# ParE-like toxin nanobody: notes on the CDR2 and CDR3 interface

## The target and the starting design

The target was a ParE-like toxin domain-containing protein from bacteria; the sequence modelled may be one domain of a longer protein. ParE-family toxins are best known as the toxin halves of bacterial toxin–antitoxin pairs.

Target sequence: MKLVFTEKFKKDYKKLSPAIQRQTDKKLKFFAEKPFHTSFRIKKMQSKVGIYEASINMQYRFLFQIDGSTCILLRIGKHNILEK

The binder was a nanobody, a single antibody domain that meets its target mainly through three loops, CDR1, CDR2 and CDR3.

Starting design: QVQLVESGGGLVQAGGSLRLSCAASGRNFSKYAMGWFRQAPGKEREFVAAITAIVGVTYYADSVKGRFTISRDNAKNTVYLQMNSLKPEDTAVYYCAAARRTTTNLRLPRVYDYWGQGTQVTVSS

Predicted complex (target, then binder):
Amino acid sequence: MKLVFTEKFKKDYKKLSPAIQRQTDKKLKFFAEKPFHTSFRIKKMQSKVGIYEASINMQYRFLFQIDGSTCILLRIGKHNILEK
Amino acid sequence: QVQLVESGGGLVQAGGSLRLSCAASGRNFSKYAMGWFRQAPGKEREFVAAITAIVGVTYYADSVKGRFTISRDNAKNTVYLQMNSLKPEDTAVYYCAAARRTTTNLRLPRVYDYWGQGTQVTVSS
């Protein structure tokens, strides 16, 4: 699975603490290898067609969509912030 | 181990452009954060730009924002520094560096584990 990062994702990532950035990097490497592994707790966003949410840890999530063999990373942050 | 070789330096008039390349050899370039630093005679090594490994977030020194662009091509194991609107103050030896661990303080030379030999950039007025 090829990962592509939007400018908005990169801006979100830059605001994260160093510890969360390191966790994100680890999870994204694993996600590229096994994108639907149960540890990601993937779910569909009800308010946005074709957009999924996956877990970094208990508090941090990222949003993505699939375009063929490419995964497009849209947003990352705390769950409540990503909803709106 | 990673070995880094810079190229693309030279003499250019003020207002001109140069593109530096840093070729990495050795293992898995895609896992390293990459940085560019510069050192003018009699000065300490100064941060120029950095790009993170996985996400590719970029950081710039204030003195180069808007004029310099860092990029990477993981397929070619290469990091680039596009330098536009060059000024005599940009004259320095430019060094490529690689860090095994991503940190928020990629501006500090101490976080980088591997360094190139440098390439001279001279900007005449």

Residues are numbered sequentially along each chain as shown, not by an antibody scheme. Nothing here was measured at the bench: the structures and the effects on binding are all computed predictions.

The starting design was modelled against a mostly helical face of the target, with Phe5 on a neighbouring strand. This face mixes greasy side chains (Phe5, Phe9, Tyr13, Leu28) with several lysines and the acidic Asp25. The modelled contacts came mainly from CDR2. Binder Ile54 packed against target Asp25 and Leu28, Val55 sat among Phe5, Phe9 and Tyr13, and Val57 lay against Lys10, Tyr13 and Lys14. The backbone of binder Thr58 hydrogen-bonded to target Lys14, and Tyr59 packed on that same lysine. In CDR1, binder Lys31 sat near target Lys29, two positive charges close together.

Each variant below was compared with the running best, which at first was the starting design.

## The tip of CDR2: Ile54 and Val55

The first variant had phenylalanine in place of Val55. It was predicted to be strongly harmful, and the starting design remained the running best. Val55 had packed on target Phe5, Phe9 and Tyr13, whereas the phenylalanine could not be placed reliably. A likely reason is size: the aromatic ring is much bulkier than valine.

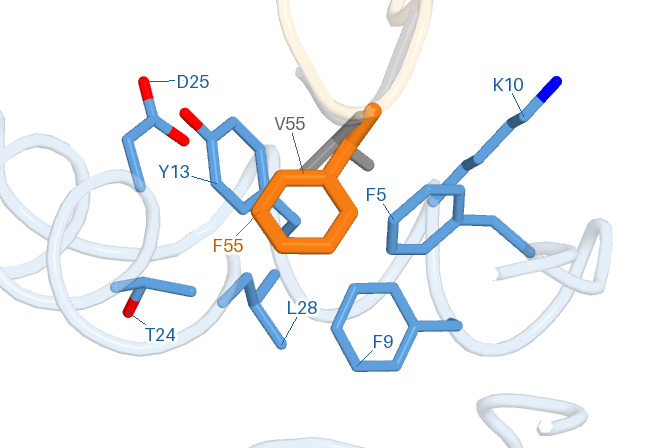
Close-up of phenylalanine in place of Val55, with the old side chain in gray, the new one in orange and target residues, including Phe5, Phe9 and Tyr13, in blue. Only one of the repeated predictions is pictured each time, with dashes for its possible hydrogen bonds; a bond that most other predictions lack is treated as absent in the text.

Next came leucine in place of Ile54. The substitution was predicted to be harmless, with no real gain, so it was not carried forward. Leucine kept the contacts with target Asp25 and Leu28 and added Phe5, while the neighbouring Val55 also reached Lys10. The like-charge approach of binder Lys31 to target Lys29 disappeared. Leucine and isoleucine are similar in size and greasiness, which probably explains the small effect.

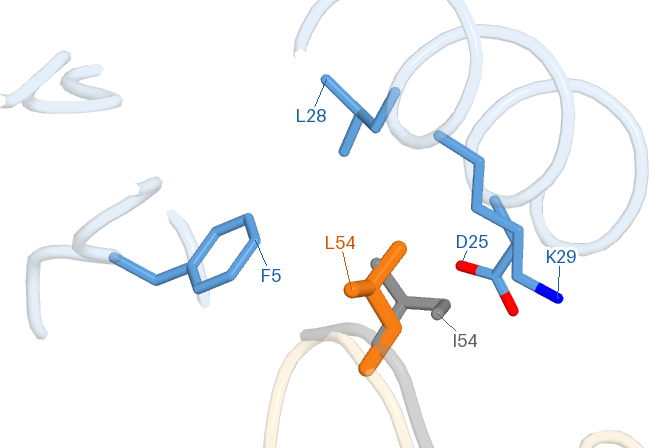
Close-up of leucine in place of Ile54, with target residues Phe5, Asp25, Leu28 and Lys29.

Valine in place of Ile54 was also predicted to be harmless, and the running best again stayed as it was. The valine still packed on target Asp25 and Leu28, and touched Lys29 as well. The Lys31–Lys29 approach was again absent. Valine is slightly smaller than isoleucine but just as nonpolar, so this spot seemed to tolerate a modest loss of bulk.

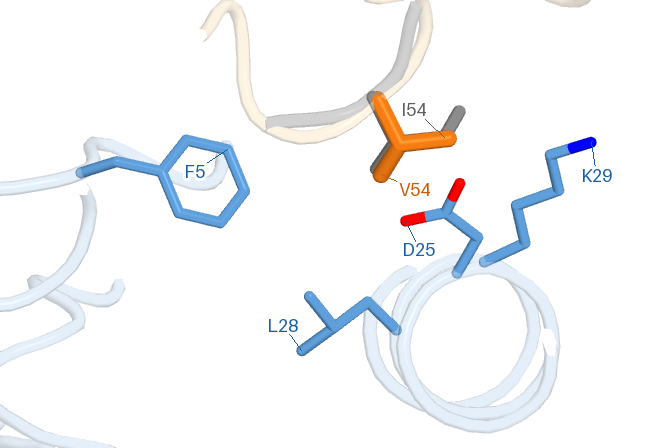
Close-up of valine in place of Ile54, with target residues Phe5, Asp25, Leu28 and Lys29.

Methionine in place of Val55 was predicted to be strongly harmful and was dropped. Valine's contacts with target Phe5, Phe9 and Tyr13 gave way to a side chain with no dependable position. Methionine is nonpolar too, so greasiness alone did not appear to be enough; its longer, more flexible chain may have suited the site poorly.

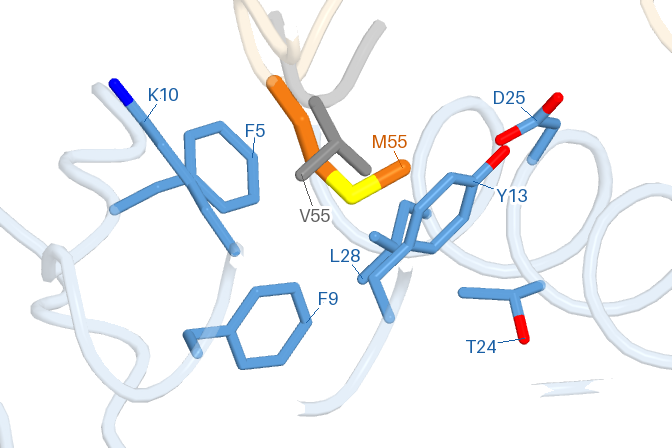
Close-up of methionine in place of Val55, with target residues including Phe5, Phe9 and Tyr13.

The following variant paired asparagine in place of Ile54 with lysine in place of Tyr59. Together they were predicted to be strongly harmful, and neither was kept. Ile54 had packed on target Asp25 and Leu28, and Tyr59 on Lys14; neither replacement settled into a reliable position. A polar side chain against Leu28 and a positive charge near Lys14 both look unfavorable, but the pair does not show which did more damage.

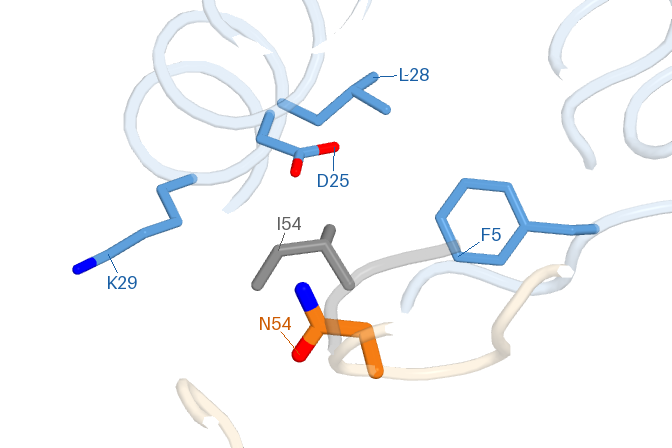
Close-up of asparagine in place of Ile54, with target residues Phe5, Asp25, Leu28 and Lys29.

Another pair put leucine in place of Ile54 and methionine in place of Val55. It was predicted to be harmful, and the running best did not change. Neither new side chain was placed with confidence, leaving the former contacts with Asp25, Leu28, Phe5, Phe9 and Tyr13 in doubt. Since leucine alone had been harmless and methionine alone strongly harmful, the methionine is the likelier cause.

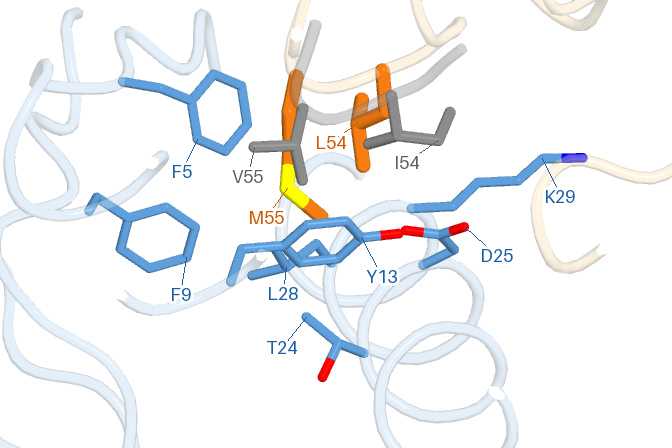
Close-up of methionine in place of Val55 and leucine in place of Ile54, with target residues including Phe5, Phe9, Asp25 and Leu28.

## Further along CDR2, and into CDR3

Serine in place of Thr58 was predicted to be harmless, though without benefit, and threonine was retained. The hydrogen bond to target Lys14 was present before and after. It is made by the binder's backbone, which would explain why trimming the side chain mattered so little.

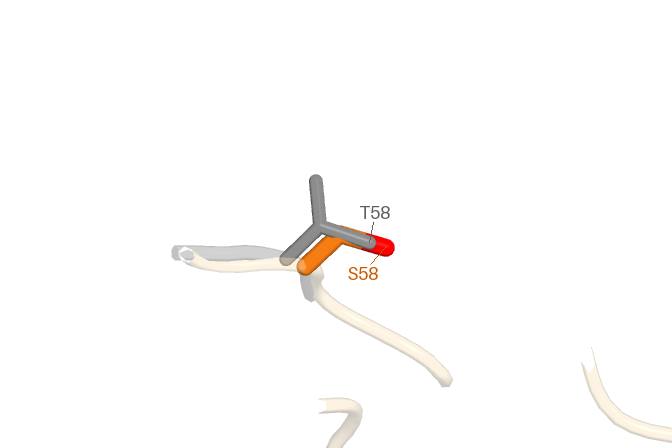
Close-up of serine in place of Thr58, with no target residue close enough to be drawn.

The next variant combined alanine in place of Val57 with glycine in place of Thr104 in CDR3. The pair was predicted to be helpful and became the new running best. Alanine still packed on target Tyr13 and Lys14 but no longer on Lys10, which Val55 now touched instead. Thr104 had made no lasting contact, and its glycine only grazed Pro18. The Lys31–Lys29 approach was gone too. Both new side chains are smaller, so easier packing is a plausible reason, but the credit cannot be divided between them.

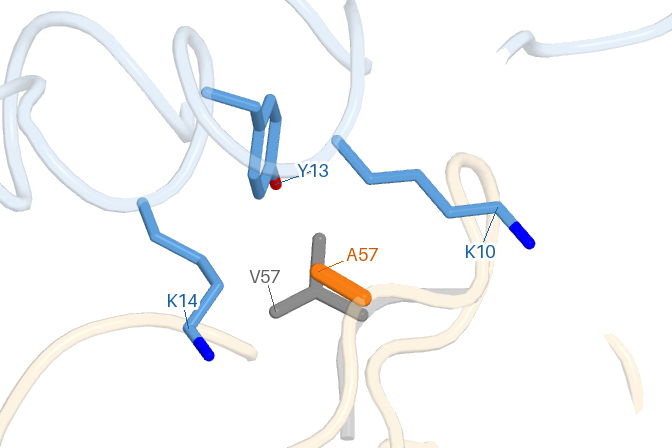
Close-up of alanine in place of Val57, with target residues Lys10, Tyr13 and Lys14.

## CDR1: Asn28

Aspartate in place of Asn28 was predicted to be harmless, and the running best kept its asparagine. Neither residue made a lasting contact with the target. The added negative charge probably lay too far from the interface to matter much.

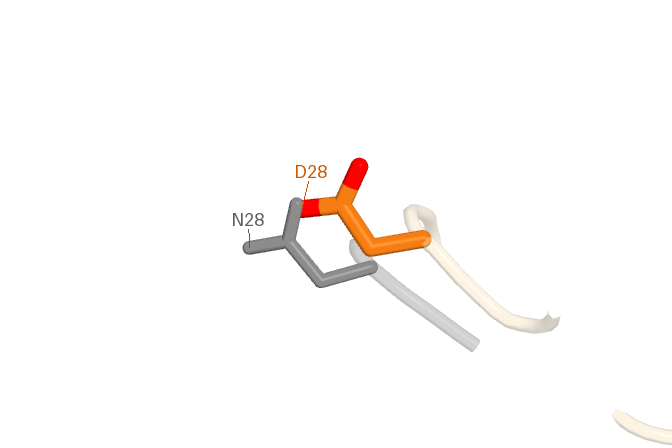
Close-up of aspartate in place of Asn28, with no target residue close enough to be drawn.

## Back at CDR2: Ile54, Val55 and Tyr59

Glutamine in place of Ile54 was predicted to be strongly harmful and was not carried forward. In the running best, Ile54 packed on target Asp25, Leu28 and Lys29; the glutamine had no reliable position. Its polar end group is a probable reason, as it is poorly matched to a spot where leucine and valine had both been tolerated.

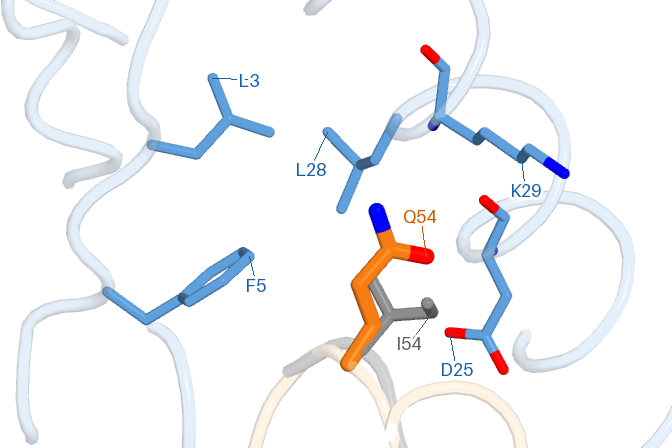
Close-up of glutamine in place of Ile54, with target residues including Asp25, Leu28 and Lys29.

Leucine in place of Tyr59 was predicted to be harmful, so tyrosine stayed. Tyr59 had packed on target Lys14, while leucine only brushed against it. Leucine is smaller and lacks both the aromatic ring and the hydroxyl group, any of which could account for the weaker contact.

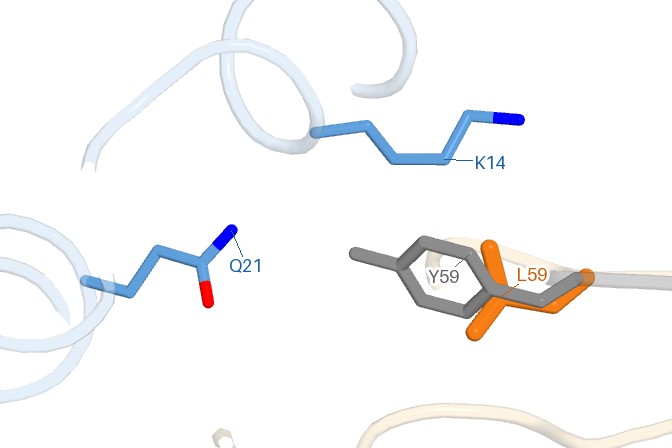
Close-up of leucine in place of Tyr59, with target residues Lys14 and Gln21.

Proline in place of Val55 was then combined with phenylalanine in place of Tyr59. The combination was predicted to be strongly harmful, and the running best was unchanged. Val55 had packed on target Phe5, Phe9, Lys10 and Tyr13, and Tyr59 on Lys14, but neither new side chain was placed reliably. Proline's rigid ring may have disturbed the loop; the part played by phenylalanine cannot be separated out.

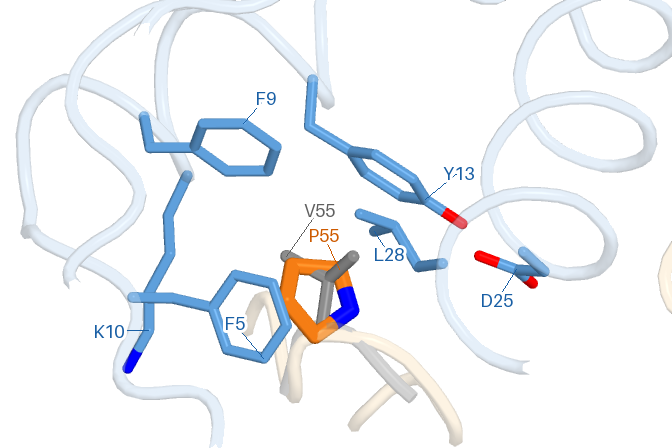
Close-up of proline in place of Val55, with target residues including Phe5, Phe9, Lys10 and Tyr13.

## CDR3: Asn105 and Ala99

Arginine in place of Asn105 was predicted to be helpful and was carried forward into the running best. Neither the asparagine nor the arginine made a lasting contact with the target, so the modelled contacts do not explain the gain.

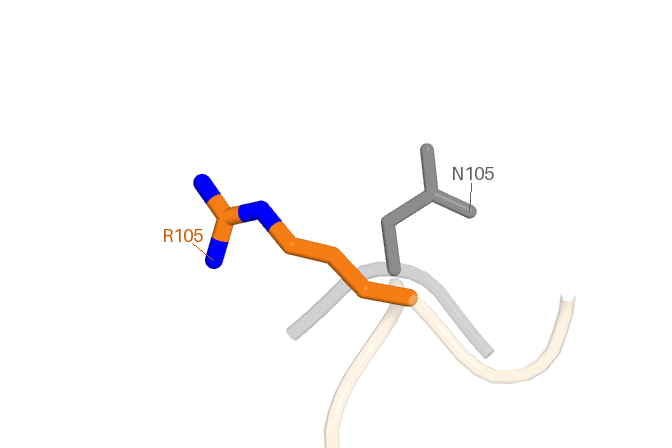
Close-up of arginine in place of Asn105, with no target residue close enough to be drawn.

Serine in place of Ala99 was also predicted to be helpful, and it too joined the running best. Position 99 itself touched nothing on the target in either version. Elsewhere, binder Tyr59 gained a hydrogen bond to target Gln21, which may be part of the benefit, though how the serine would bring that about is not clear.

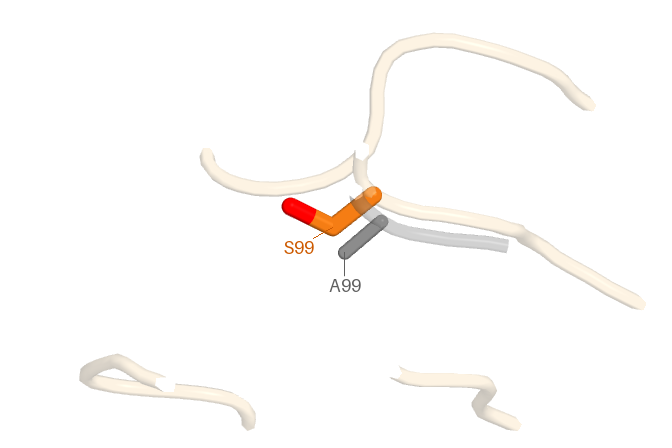
Close-up of serine in place of Ala99, with no target residue close enough to be drawn.

## Where CDR2 meets CDR3: positions 54 and 103

This variant carried leucine in place of Ile54 and valine in place of Thr103. The pair was predicted to be harmful and was rejected. Leucine packed on target Phe5, Asp25 and Leu28, giving up Lys29. Thr103 had hydrogen-bonded to target Gln21 and packed on Gln21 and Arg22; valine kept the packing but not the hydrogen bond. Hydrogen bonds from binder Tyr59 to Gln21 and from Thr102 to Asp25 were lost as well, as was the like-charge approach of binder Arg101 to target Arg22. Valine's lack of a hydroxyl group is a reasonable suspect, because leucine at 54 had been harmless by itself in the starting design, but the pair does not prove it.

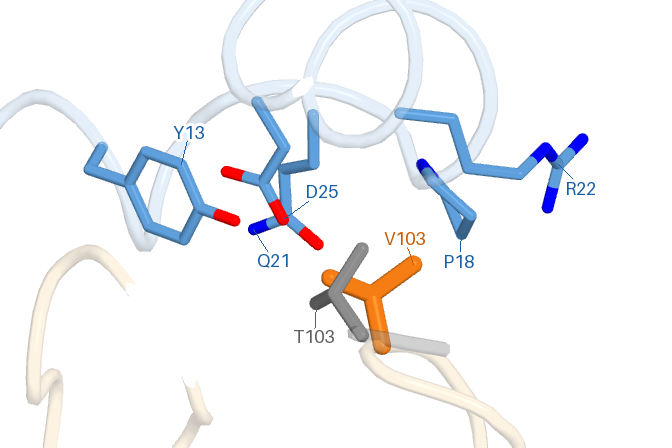
Close-up of valine in place of Thr103, with target residues including Gln21, Arg22 and Asp25.

## Tyr59 and its neighbours

Tryptophan in place of Tyr59 was tested together with serine in place of Arg105. The two were predicted to be strongly harmful, and the running best held. Tryptophan still packed on target Lys14 but lost tyrosine's hydrogen bond to Gln21. Arg105 had only grazed Pro18, and serine did not reach it. Binder Thr103 also lost its hydrogen bond to Gln21, and Thr102 its packing on Asp25. Arg101 no longer sat near Arg22, while Lys31 again approached Lys29. Tryptophan's greater bulk may have contributed, but so may the loss of Arg105.

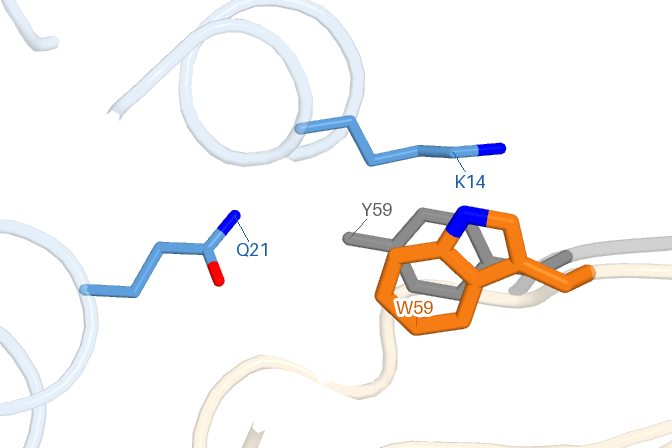
Close-up of tryptophan in place of Tyr59, with target residues Lys14 and Gln21.

Glutamate in place of Gly56 came with arginine in place of Tyr59. This pair was predicted to be strongly harmful and was left out. Position 56 made only a passing contact with target Lys10 before and after. Arginine kept the packing on Lys14 but not the hydrogen bond to Gln21. Placing a positive charge against a lysine is a likely drawback, though the effect of the glutamate was not isolated.

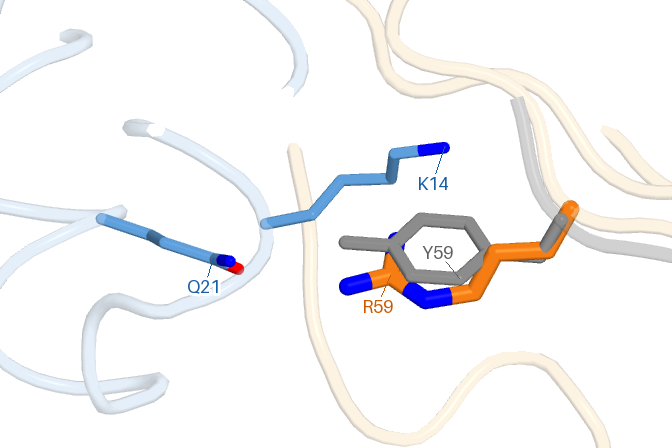
Close-up of arginine in place of Tyr59, with target residues Lys14 and Gln21.

Proline in place of Gly56 was joined by alanine in place of Tyr59. The result was predicted to be strongly harmful, and neither substitution was adopted. Proline packed on target Phe5, a new contact, but alanine lost both the packing on Lys14 and the hydrogen bond to Gln21. Alanine is probably too small to reach either residue; the rigid proline may have added to the harm.

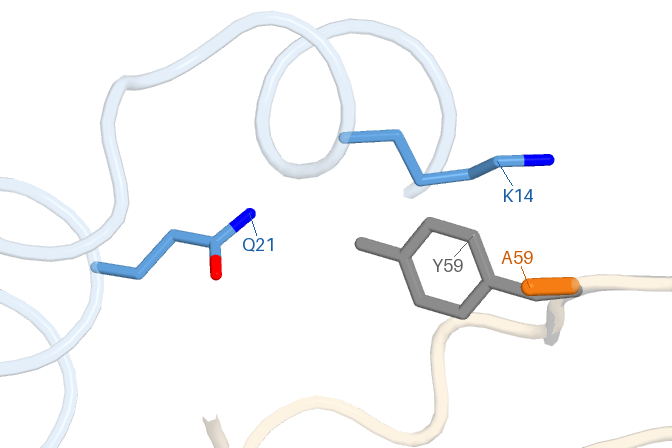
Close-up of alanine in place of Tyr59, with target residues Lys14 and Gln21.

## The final design

The overall best was therefore the design carrying alanine at 57, serine at 99, glycine at 104 and arginine at 105. It was predicted to be a far better binder than the starting design.

Final design: QVQLVESGGGLVQAGGSLRLSCAASGRNFSKYAMGWFRQAPGKEREFVAAITAIVGATYYADSVKGRFTISRDNAKNTVYLQMNSLKPEDTAVYYCAASRRTTGRLRLPRVYDYWGQGTQVTVSS

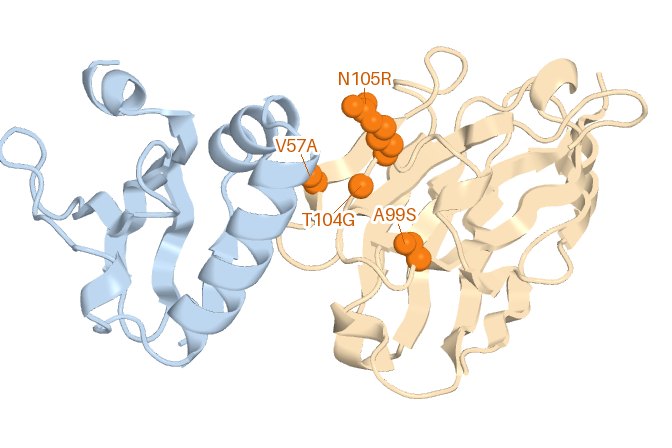
The whole final complex, with the target in pale blue, the binder in pale orange and the side chains that differ from the starting design as orange spheres.

## What this target wants from a binder

The predictions favor a nonpolar, medium-sized side chain at position 54, facing target Asp25, Leu28 and Lys29. Isoleucine, leucine and valine were close to interchangeable there in the starting design, while glutamine was strongly harmful. Asparagine fared badly too, but only alongside a change at 59.

Position 55 was stricter. Valine suited the pocket of Phe5, Phe9, Lys10 and Tyr13, and both phenylalanine and methionine were strongly harmful on their own. Proline also failed, though in a pair. The safest course is to keep valine.

At position 59, the predictions favor tyrosine, which packed on Lys14 and, in the final design, hydrogen-bonded to Gln21. Leucine alone was harmful. Lysine, phenylalanine, tryptophan, arginine and alanine all appeared in harmful pairs, so their individual costs remain uncertain. Extra positive charge is best avoided beside Lys14.

Position 58 contributed through its backbone, and either threonine or serine served. Small residues at 57 and 104 were helpful together. In CDR3, the threonines at 102 and 103 offered polar contacts to Asp25 and Gln21 that seem worth preserving. Serine at 99 and arginine at 105 were each helpful, yet neither owed its gain to a clear contact of its own, a reminder that a useful substitution need not touch the target.